# Mutating a minibinder against a ChrR-like cupin

The target is a ChrR-like cupin domain-containing protein from Pseudomonadota, and the starting design is an 81-residue minibinder that rests two helices against it. Nothing here is measured: every structure is modelled, and every effect on binding is a computational judgment of the modelled interface.

Target sequence: MNTMSHPLEGLQPHVRSHISAALERAGLDAWIPEGPGKWSLPLQFLSEENGQGGWVELMRLEPGTRLTRHRHHGEVHGLNLQGQRRLDNGRIVGMGDYVYEPVGNVDSWEAVGDEVLVLHVVVRGDVDYVATDGRVQRHITTADVKAGYHAFCAERGLQPRLD

Starting design: MIRLEANLESGNVIVVEVEKEPGATNFEIKVALYKAVMKARKELKKSLEEKGLSDDEIEDNFVELENKFSALIEEYLEENA

Predicted complex (target, then binder):
């Protein structure tokens, strides 16, 4: 309890039932830790028949957490459900705001304010974390995200419900 | 006590320490270590801003910090499973 994040901790009422349902759908009892202050909850792995792939997920970020510089191979559709984030151009995005990212977009952003940030994202392809000089430091595929989900389930003795 | 140390290319040495609770699971340990790294990141940000580093330089430090500690945490959990 004291060293673990309760899955509904910090969530506003309008988000709690949604997260509870998403956990049940995925067969999970907790958010997947993705790094310092960053958590995920997969909703769907997208078809790779066209070579694109992708995934749909809920993201949870503690205030002050930063998604560092990254490039999307495909489109991204984001909907803020709770909390606020500051985009690269300084714009603050909050509850109800929709953000579209075109193919090839390079982005970074930070969770700001006092609330846990929760957003629903559709990612239509691979993600590269990149250095200032353009060097790819980390490449993430749909297979990687799926493998991480399955590994998390195995570690916790859970039955994965997503393909 | 779990103690992890990363040497950044900038010359900054970042130390993360977490008290290991008896019977803690790998999940609980990972979460605690991530919280400690987050605190260290906030302190590093403040220090780099005070030194006048550019946004790009600060970002590169953050990427390096996260990559190195992710690897150290994974290695620790593998060795102490």
């Amino acid at each position: 309890m004291n060293t673990m994040s309760h899955p509904l901790e910090g969530l506003q009422p309008h988000v709690r039932s949604h997260i509870s349902a998403a956990l049940e759908r995925a067969g999970l009892d907790a958010w997947i830790p993705e790094g310092p202050g960053k958590w995920s909850l997969p909703l769907q792995f997208l078809s790779e028949e066209n070579g694109q792939g992708g995934w749909v997920e809920l993201m949870r970020l503690e205030p002050g957490t930063r998604l560092t510089r990254h490039r999307h191979h495909g489109e991204v559709h984001g909907l803020n459900l709770q909390g606020q984030r500051r985009l690269d151009n300084g714009r603050i995005v909050g509850m109800g705001d929709y953000v579209y990212e075109p193919v090839g977009n390079v982005d970074s952003w930070e969770a700001v304010g006092d609330e846990v940030l929760v957003l629903h994202v559709v990612v239509r392809g691979d993600v590269d974390y990149v250095a200032t000089d353009g060097r790819v430091q980390r490449h993430i595929t749909t297979a990687d995200v799926k493998a991480g989900y399955h590994a998390f389930c195995a570690e916790r003795g859970l039955q994965p419900r997503l393909d | 006590m779990i103690r992890l140390e990363a040497n950044l290319e900038s010359g900054n040495v970042i130390v993360v320490e977490v008290e290991k609770e008896p019977g803690a699971t790998n999940f609980e340990i990972k979460v605690a270590l991530y919280k400690a790294v987050m605190k260290a990141r906030k302190e590093l940000k403040k220090s780099l801003e005070e030194k006048g580093l550019s946004d790009d330089e600060i970002e590169d430090n953050f990427v390096e910090l996260e990559n190195k500690f992710s690897a150290l945490i994974e290695e620790y959990l593998e060795e102490n499973a």

The binder's first helix makes mostly nonpolar contacts, with Phe27, Val31, Tyr34, Val37 and Met38 covering a patch around the target's Pro33, Pro36 and Trp39. The second helix is more polar, and its Asp56, Glu59 and Asp60 form salt bridges with the target's Arg66 or Arg69. Each step makes one mutation in the best design so far, called the baseline.

Step 1. E21D shortens an acidic residue in a binder loop, where Glu21 has no lasting contact with the target. The predicted interface is about as good as the baseline's, so the mutation is not kept. Asp21 rests against the target's Met1 and hydrogen bonds to its backbone, but chain ends are often mobile, which may make this contact worth little.

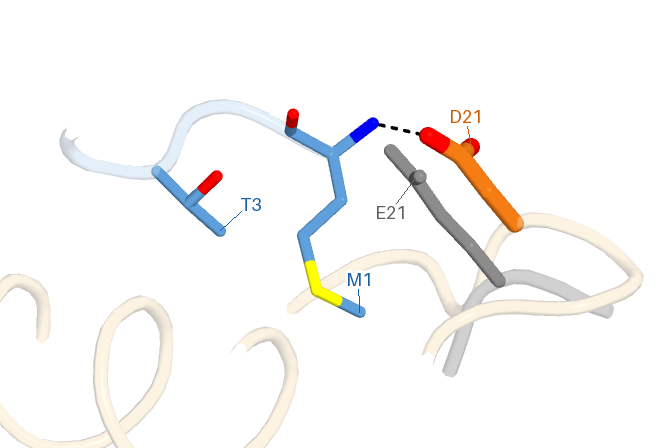
E21D beside the target's Met1 and Thr3, with the old side chain in gray, the new one in orange and target residues in blue. The close-ups each come from a single predicted structure, whose polar contacts are dashed; the text goes by what most predictions agree on, which may be fewer bonds.

Step 2. Y34Q puts a polar amide in place of a first-helix ring that lies across the target's Pro33, Gly35 and Pro36. This binder is expected to bind less tightly than the baseline, and Tyr34 stays. Gln34 touches only Gly35, and the binder's Met38 loses the target's Gly64. Aromatic rings stack well against prolines, and glutamine probably cannot replace that flat surface.

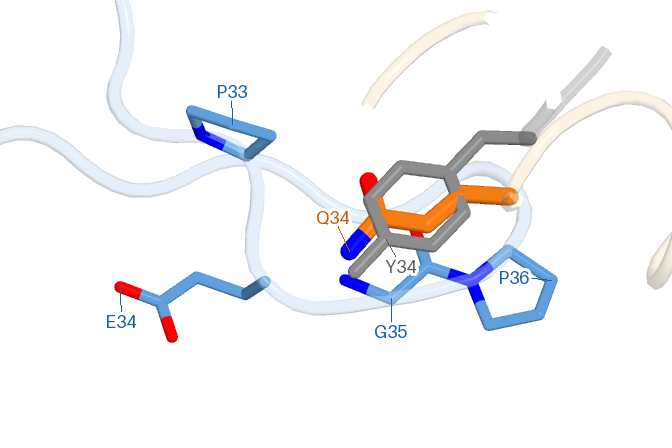
Y34Q with the target's Pro33, Glu34, Gly35 and Pro36.

Step 3. R41V replaces a first-helix arginine that hydrogen bonds to the backbone of the target's Gly64 and sits near the target's Arg66. Predicted binding moves neither up nor down, and the baseline stands. Val41 makes no steady contact. Losing the hydrogen bond may be offset by relief from the repulsion between two positive charges.

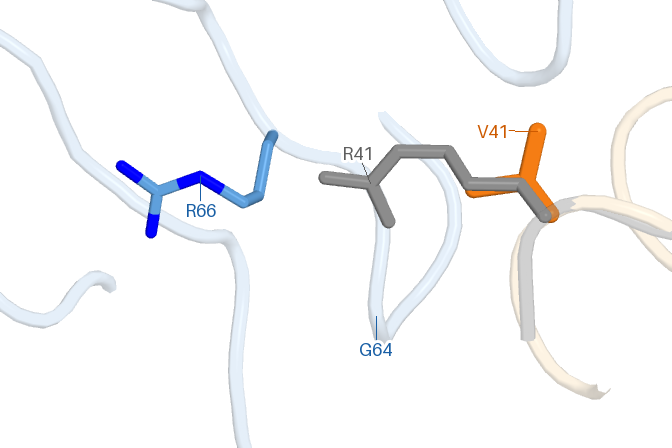
R41V with the target's Gly64 and Arg66.

Step 4. F27Y adds a hydroxyl to a first-helix ring that sits among the target's Ala30, Pro33, Trp39, Phe152 and Arg156. The modelled interface is likely on a par with the baseline's, so nothing is carried forward. Tyr27 gains a hydrogen bond to the backbone of the target's Trp31 but no longer touches Trp39, which looks like an even trade.

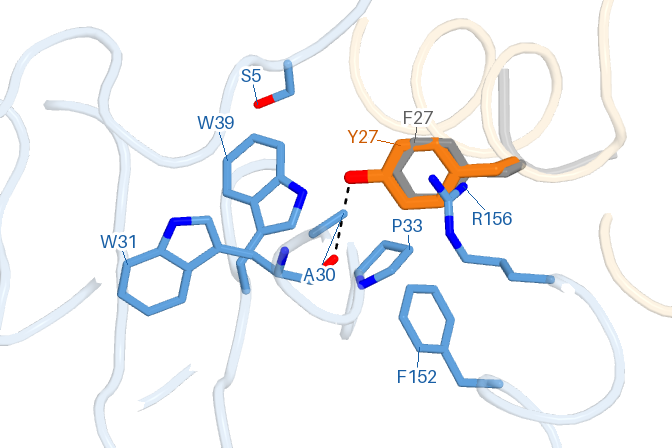
F27Y among the target's Ala30, Trp31, Pro33, Trp39, Phe152 and Arg156.

Step 5. M38F brings a ring to the first helix where methionine meets the target's Pro36, Gly64 and Thr65. The variant is predicted to bind about as tightly as the baseline and is set aside. Phe38 keeps those neighbors and adds the target's Gly37 and Glu62, so wider contact does not by itself make a better design.

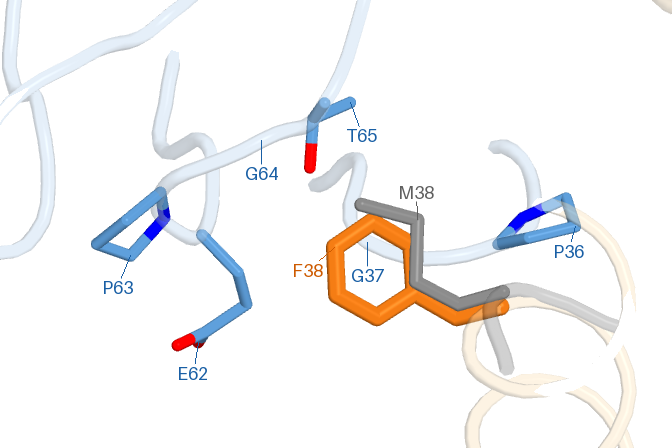
M38F with the target's Pro36, Gly37, Glu62, Gly64 and Thr65.

Step 6. Y34K places a flexible, positive side chain where the binder's tyrosine covers the target's Pro33, Gly35 and Pro36. Computed binding falls steeply, and Tyr34 stays. The variant cannot be placed reliably on the target, so there are no new contacts to read. Taken with Y34Q, this suggests that the proline-rich patch prefers a ring to a flexible polar chain.

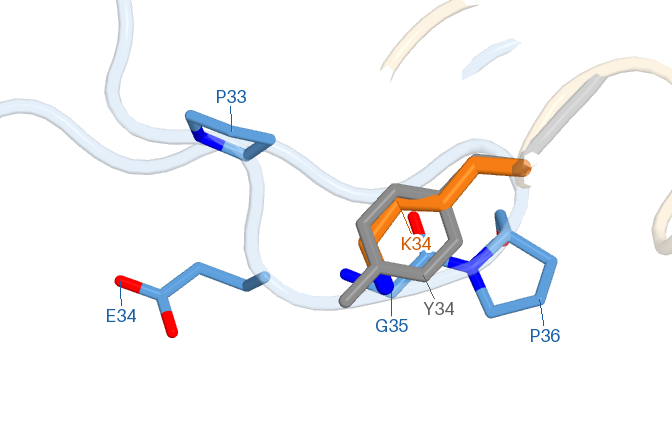
Y34K laid onto the baseline's pose, with the target's Pro33, Glu34, Gly35 and Pro36.

Step 7. E21M makes the binder's loop residue Glu21, which has no stable partner on the target, nonpolar. The predicted interface roughly matches the baseline's, and the mutation is dropped. Met21 leans on the target's Met1, while the binder's Asp56 loses the target's Thr132 and its Asp60 loses the salt bridge to the target's Arg69. As with aspartate, reaching the chain end brings no apparent net gain.

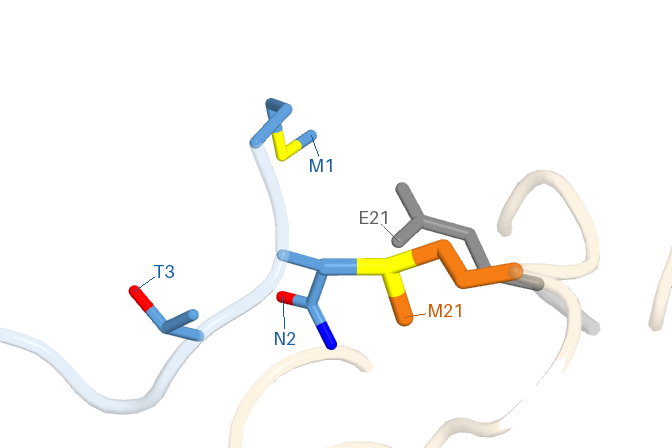
E21M with the target's Met1, Asn2 and Thr3.

Step 8. F27I puts a smaller, branched side chain where the binder's phenylalanine touches the target's Ala30, Pro33, Trp39, Phe152 and Arg156. This binder is expected to bind far more tightly, and it becomes the baseline. On the target, Ile27 keeps Phe152 and Arg156 and exchanges the rest for Met4 and Glu155. Elsewhere, the binder's Glu9 forms a salt bridge with the target's Arg135, Val31 reaches the target's Pro33, and the backbone of Asp56 hydrogen bonds to the target's Arg69. Isoleucine may let the whole binder settle in a way that neither aromatic ring allows.

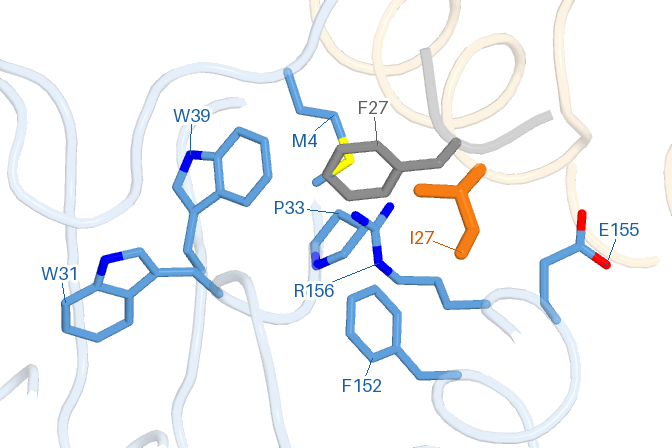
F27I among the target's Met4, Pro33, Trp39, Phe152, Glu155 and Arg156.

Step 9. E59G removes a second-helix side chain that pairs with the target's Arg66, lies against Thr68 and Arg69, and hydrogen bonds to the Arg69 backbone. Predicted binding drops sharply, so Glu59 stays. Gly59 holds nothing, the binder's Asp56 loses both its links to Arg69, and its Glu9 parts from the target's Arg135, although Val31 picks up the target's Met4. The glutamate probably anchors this polar network, and glycine may also loosen the helix.

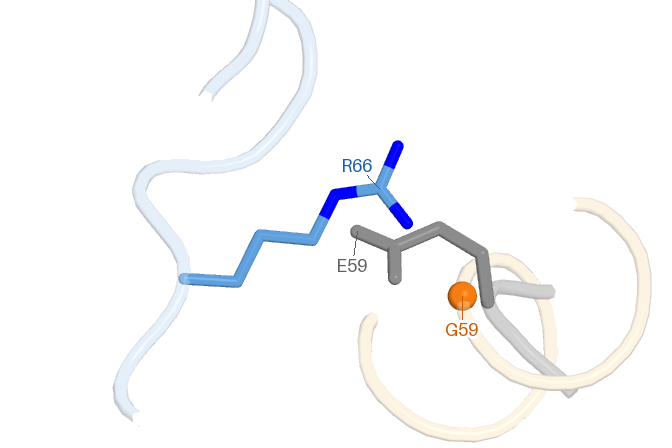
E59G near the target's Arg66, with the baseline binder laid onto the new pose.

Step 10. A24Q lengthens a binder loop residue that has no regular contact with the target. The computed interface is likely no better or worse, and the baseline is unchanged. Gln24 finds no partner either, which probably explains the indifference.

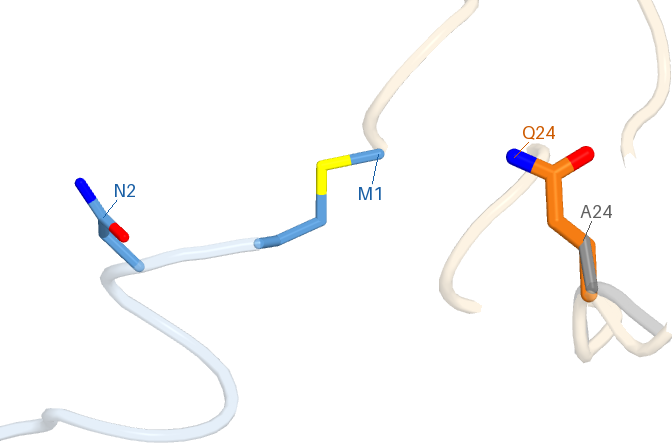
A24Q with the target's Met1 and Asn2.

Step 11. N26K adds a positive charge to the first helix, where asparagine just grazes the target's Glu155. Expected affinity is about that of the baseline, so Asn26 stays. Lys26 lies against Glu155 without forming a salt bridge. The binder's Glu21, Val31 and Arg41 gain contacts with the target's Met1, Thr3 and Arg66 backbone, respectively, to no evident benefit.

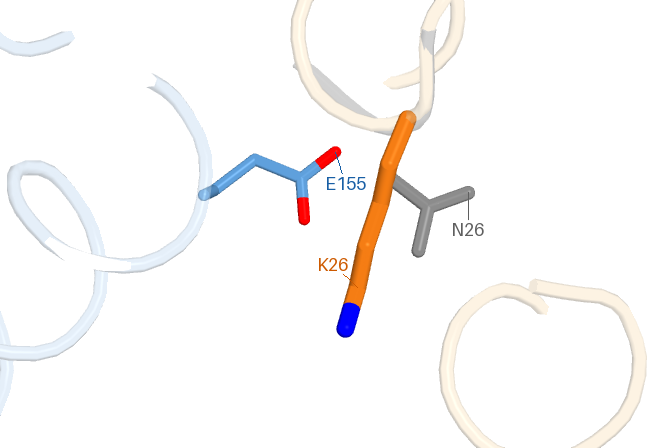
N26K with the target's Glu155.

Step 12. K30Y installs a ring on the first helix in place of a lysine that only brushes the target's Pro33. The predicted effect on binding is strongly downward, and the mutation is discarded. No dependable bound arrangement emerges, so contacts cannot explain the result. One possibility is that a rigid ring lacks room where lysine can bend away.

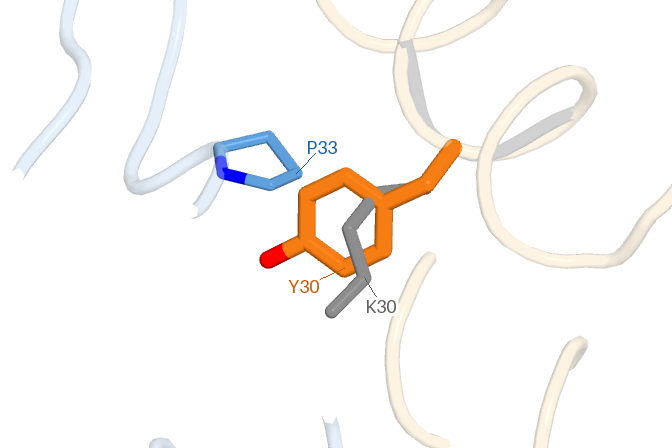
K30Y laid onto the baseline's pose, with the target's Pro33.

Step 13. E28A trims a first-helix glutamate that rests on the target's Asn2. The modelled interface comes out about level with the baseline's, and Glu28 is retained. Ala28 has no steady contact, while the binder's Phe62 settles against the target's Arg66. The Asn2 contact appears dispensable.

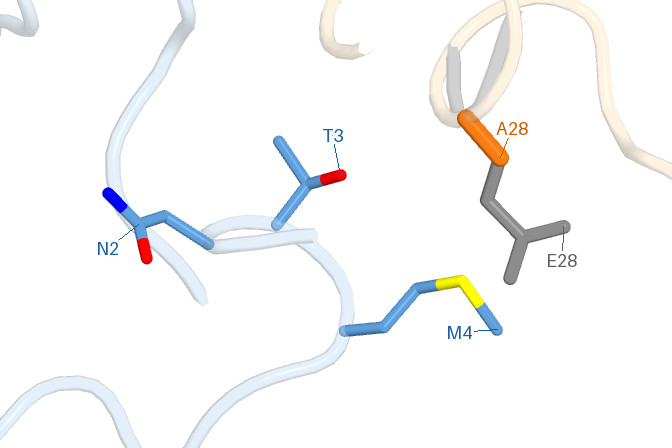
E28A with the target's Asn2, Thr3 and Met4.

Step 14. D60R reverses a charge on the second helix. Asp60 forms a salt bridge with the target's Arg69, touches Ala131 and Thr132, and hydrogen bonds to both the side chain and backbone of Thr132. The variant is predicted to bind far more weakly than the baseline, so Asp60 stays. Arg60 keeps none of these contacts, and the wider changes of step 9 recur, including the lost salt bridges of the binder's Asp56 and Glu9. A long, positive side chain probably repels Arg69 and unseats the helix.

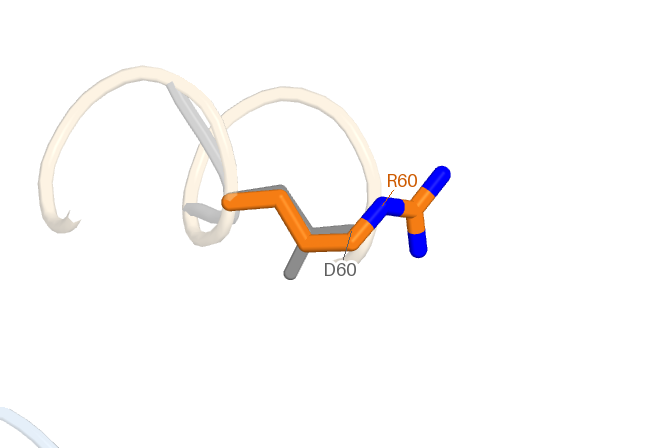
D60R, with the baseline binder laid onto the new pose.

Step 15. E28L makes the first-helix position beside the target's Asn2 hydrophobic. Computed binding shows no real shift, and the baseline holds. Leu28 touches the target's Met4 instead. With glutamate, alanine and leucine faring alike, this position seems to contribute little.

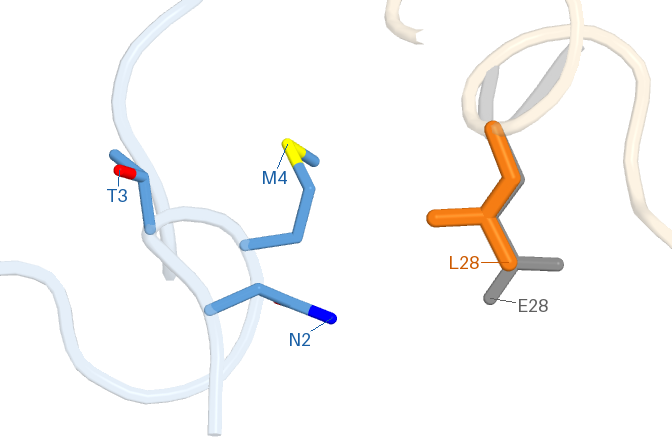
E28L with the target's Asn2, Thr3 and Met4.

Step 16. S70H enlarges a second-helix serine that hydrogen bonds to the target's Arg138. The predicted interface is better than the baseline's, and this design, which also carries F27I, takes over. His70 keeps the hydrogen bond and also lies against Arg138, while the binder's Glu66 loses a hydrogen bond to the target's Thr68. A polar ring can both bond to an arginine and cover part of it, which plausibly outweighs that loss.

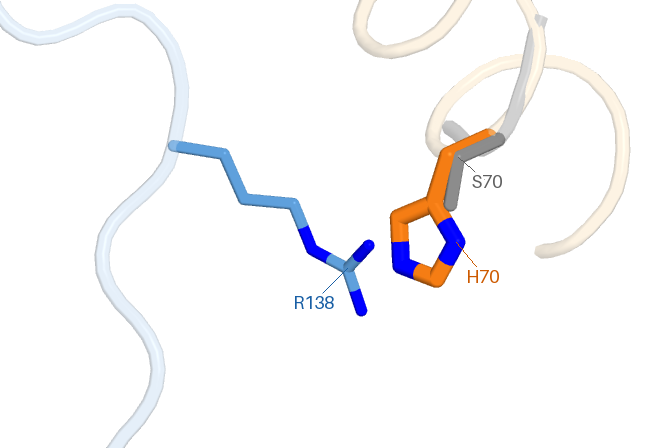
S70H with the target's Arg138.

Step 17. K45E reverses the charge of a first-helix lysine that pairs with the target's Glu110 in the starting design but has no steady partner in the baseline. This binder is expected to hold on about equally well and is not adopted. Glu45 is also unpaired, so charge here seems to matter little. The binder's Phe62 and Glu66 gain contacts with the target's Arg66 and Pro36, respectively.

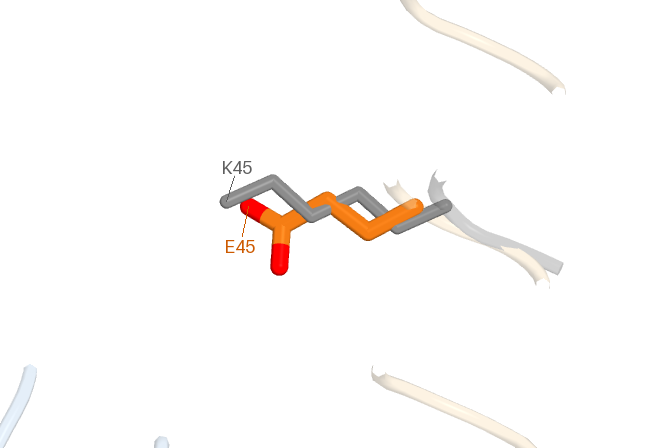
A close-up of K45E on the binder.

Step 18. F62L swaps a second-helix ring that lightly touches the target's Arg66 and Thr68 for a smaller nonpolar side chain. Predicted binding stays essentially flat, and Phe62 remains. Leu62 only skims Thr68, and the binder's Glu66 regains its hydrogen bond to that residue. The ring probably sits too far toward the edge to matter much.

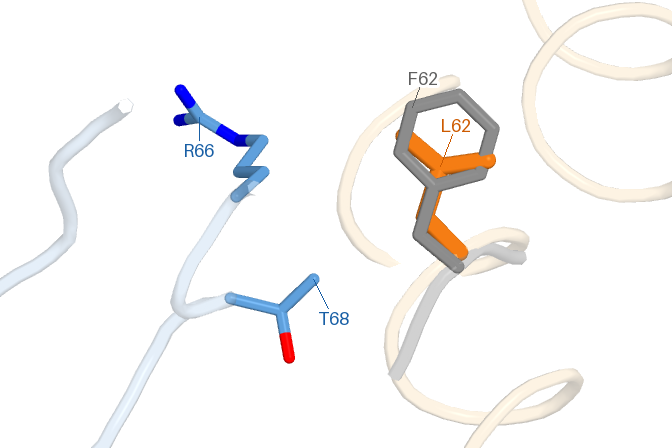
F62L with the target's Arg66 and Thr68.

The best design overall is the one from step 16, carrying F27I and S70H. Its interface is modelled with confidence, and it is predicted to bind far better than the starting design.

Final design: MIRLEANLESGNVIVVEVEKEPGATNIEIKVALYKAVMKARKELKKSLEEKGLSDDEIEDNFVELENKFHALIEEYLEENA

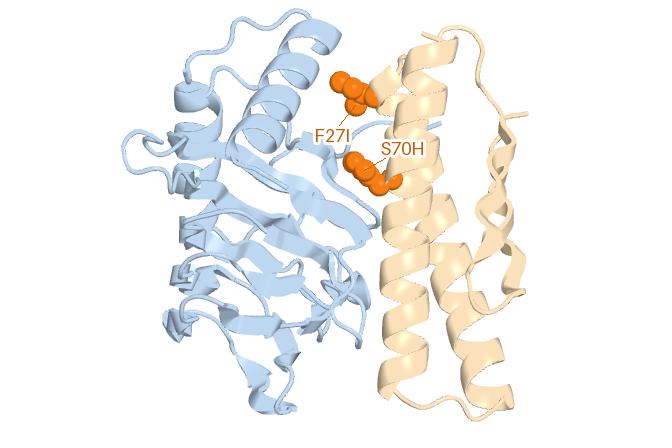
The whole final complex, with the target in pale blue, the binder in pale orange and the side chains changed by F27I and S70H as orange spheres.

What does this target want from a binder? On the first helix, the predictions favor a compact, branched hydrophobic residue at position 27, where isoleucine against the target's Phe152 and Arg156 does better than phenylalanine or tyrosine. At position 34 they favor a tyrosine ring over the target's Pro33 and Pro36, with the binder's Val31, Val37 and Met38 completing the nonpolar face.

On the second helix, they favor acidic side chains at positions 59 and 60, which join the binder's Asp56 in engaging the target's Arg66, Arg69 and Thr132. At position 70 they prefer histidine, which both hydrogen bonds to the target's Arg138 and rests against it.

The predictions argue against glutamine or lysine at binder position 34, a bulky tyrosine at 30, glycine at 59 and a positive arginine at 60. The mutations tried at 21, 24, 26, 28, 38, 41, 45 and 62 make little computed difference, even when they add contacts. The favored binder pairs a well-fitted nonpolar face on one helix with an intact acidic cluster on the other.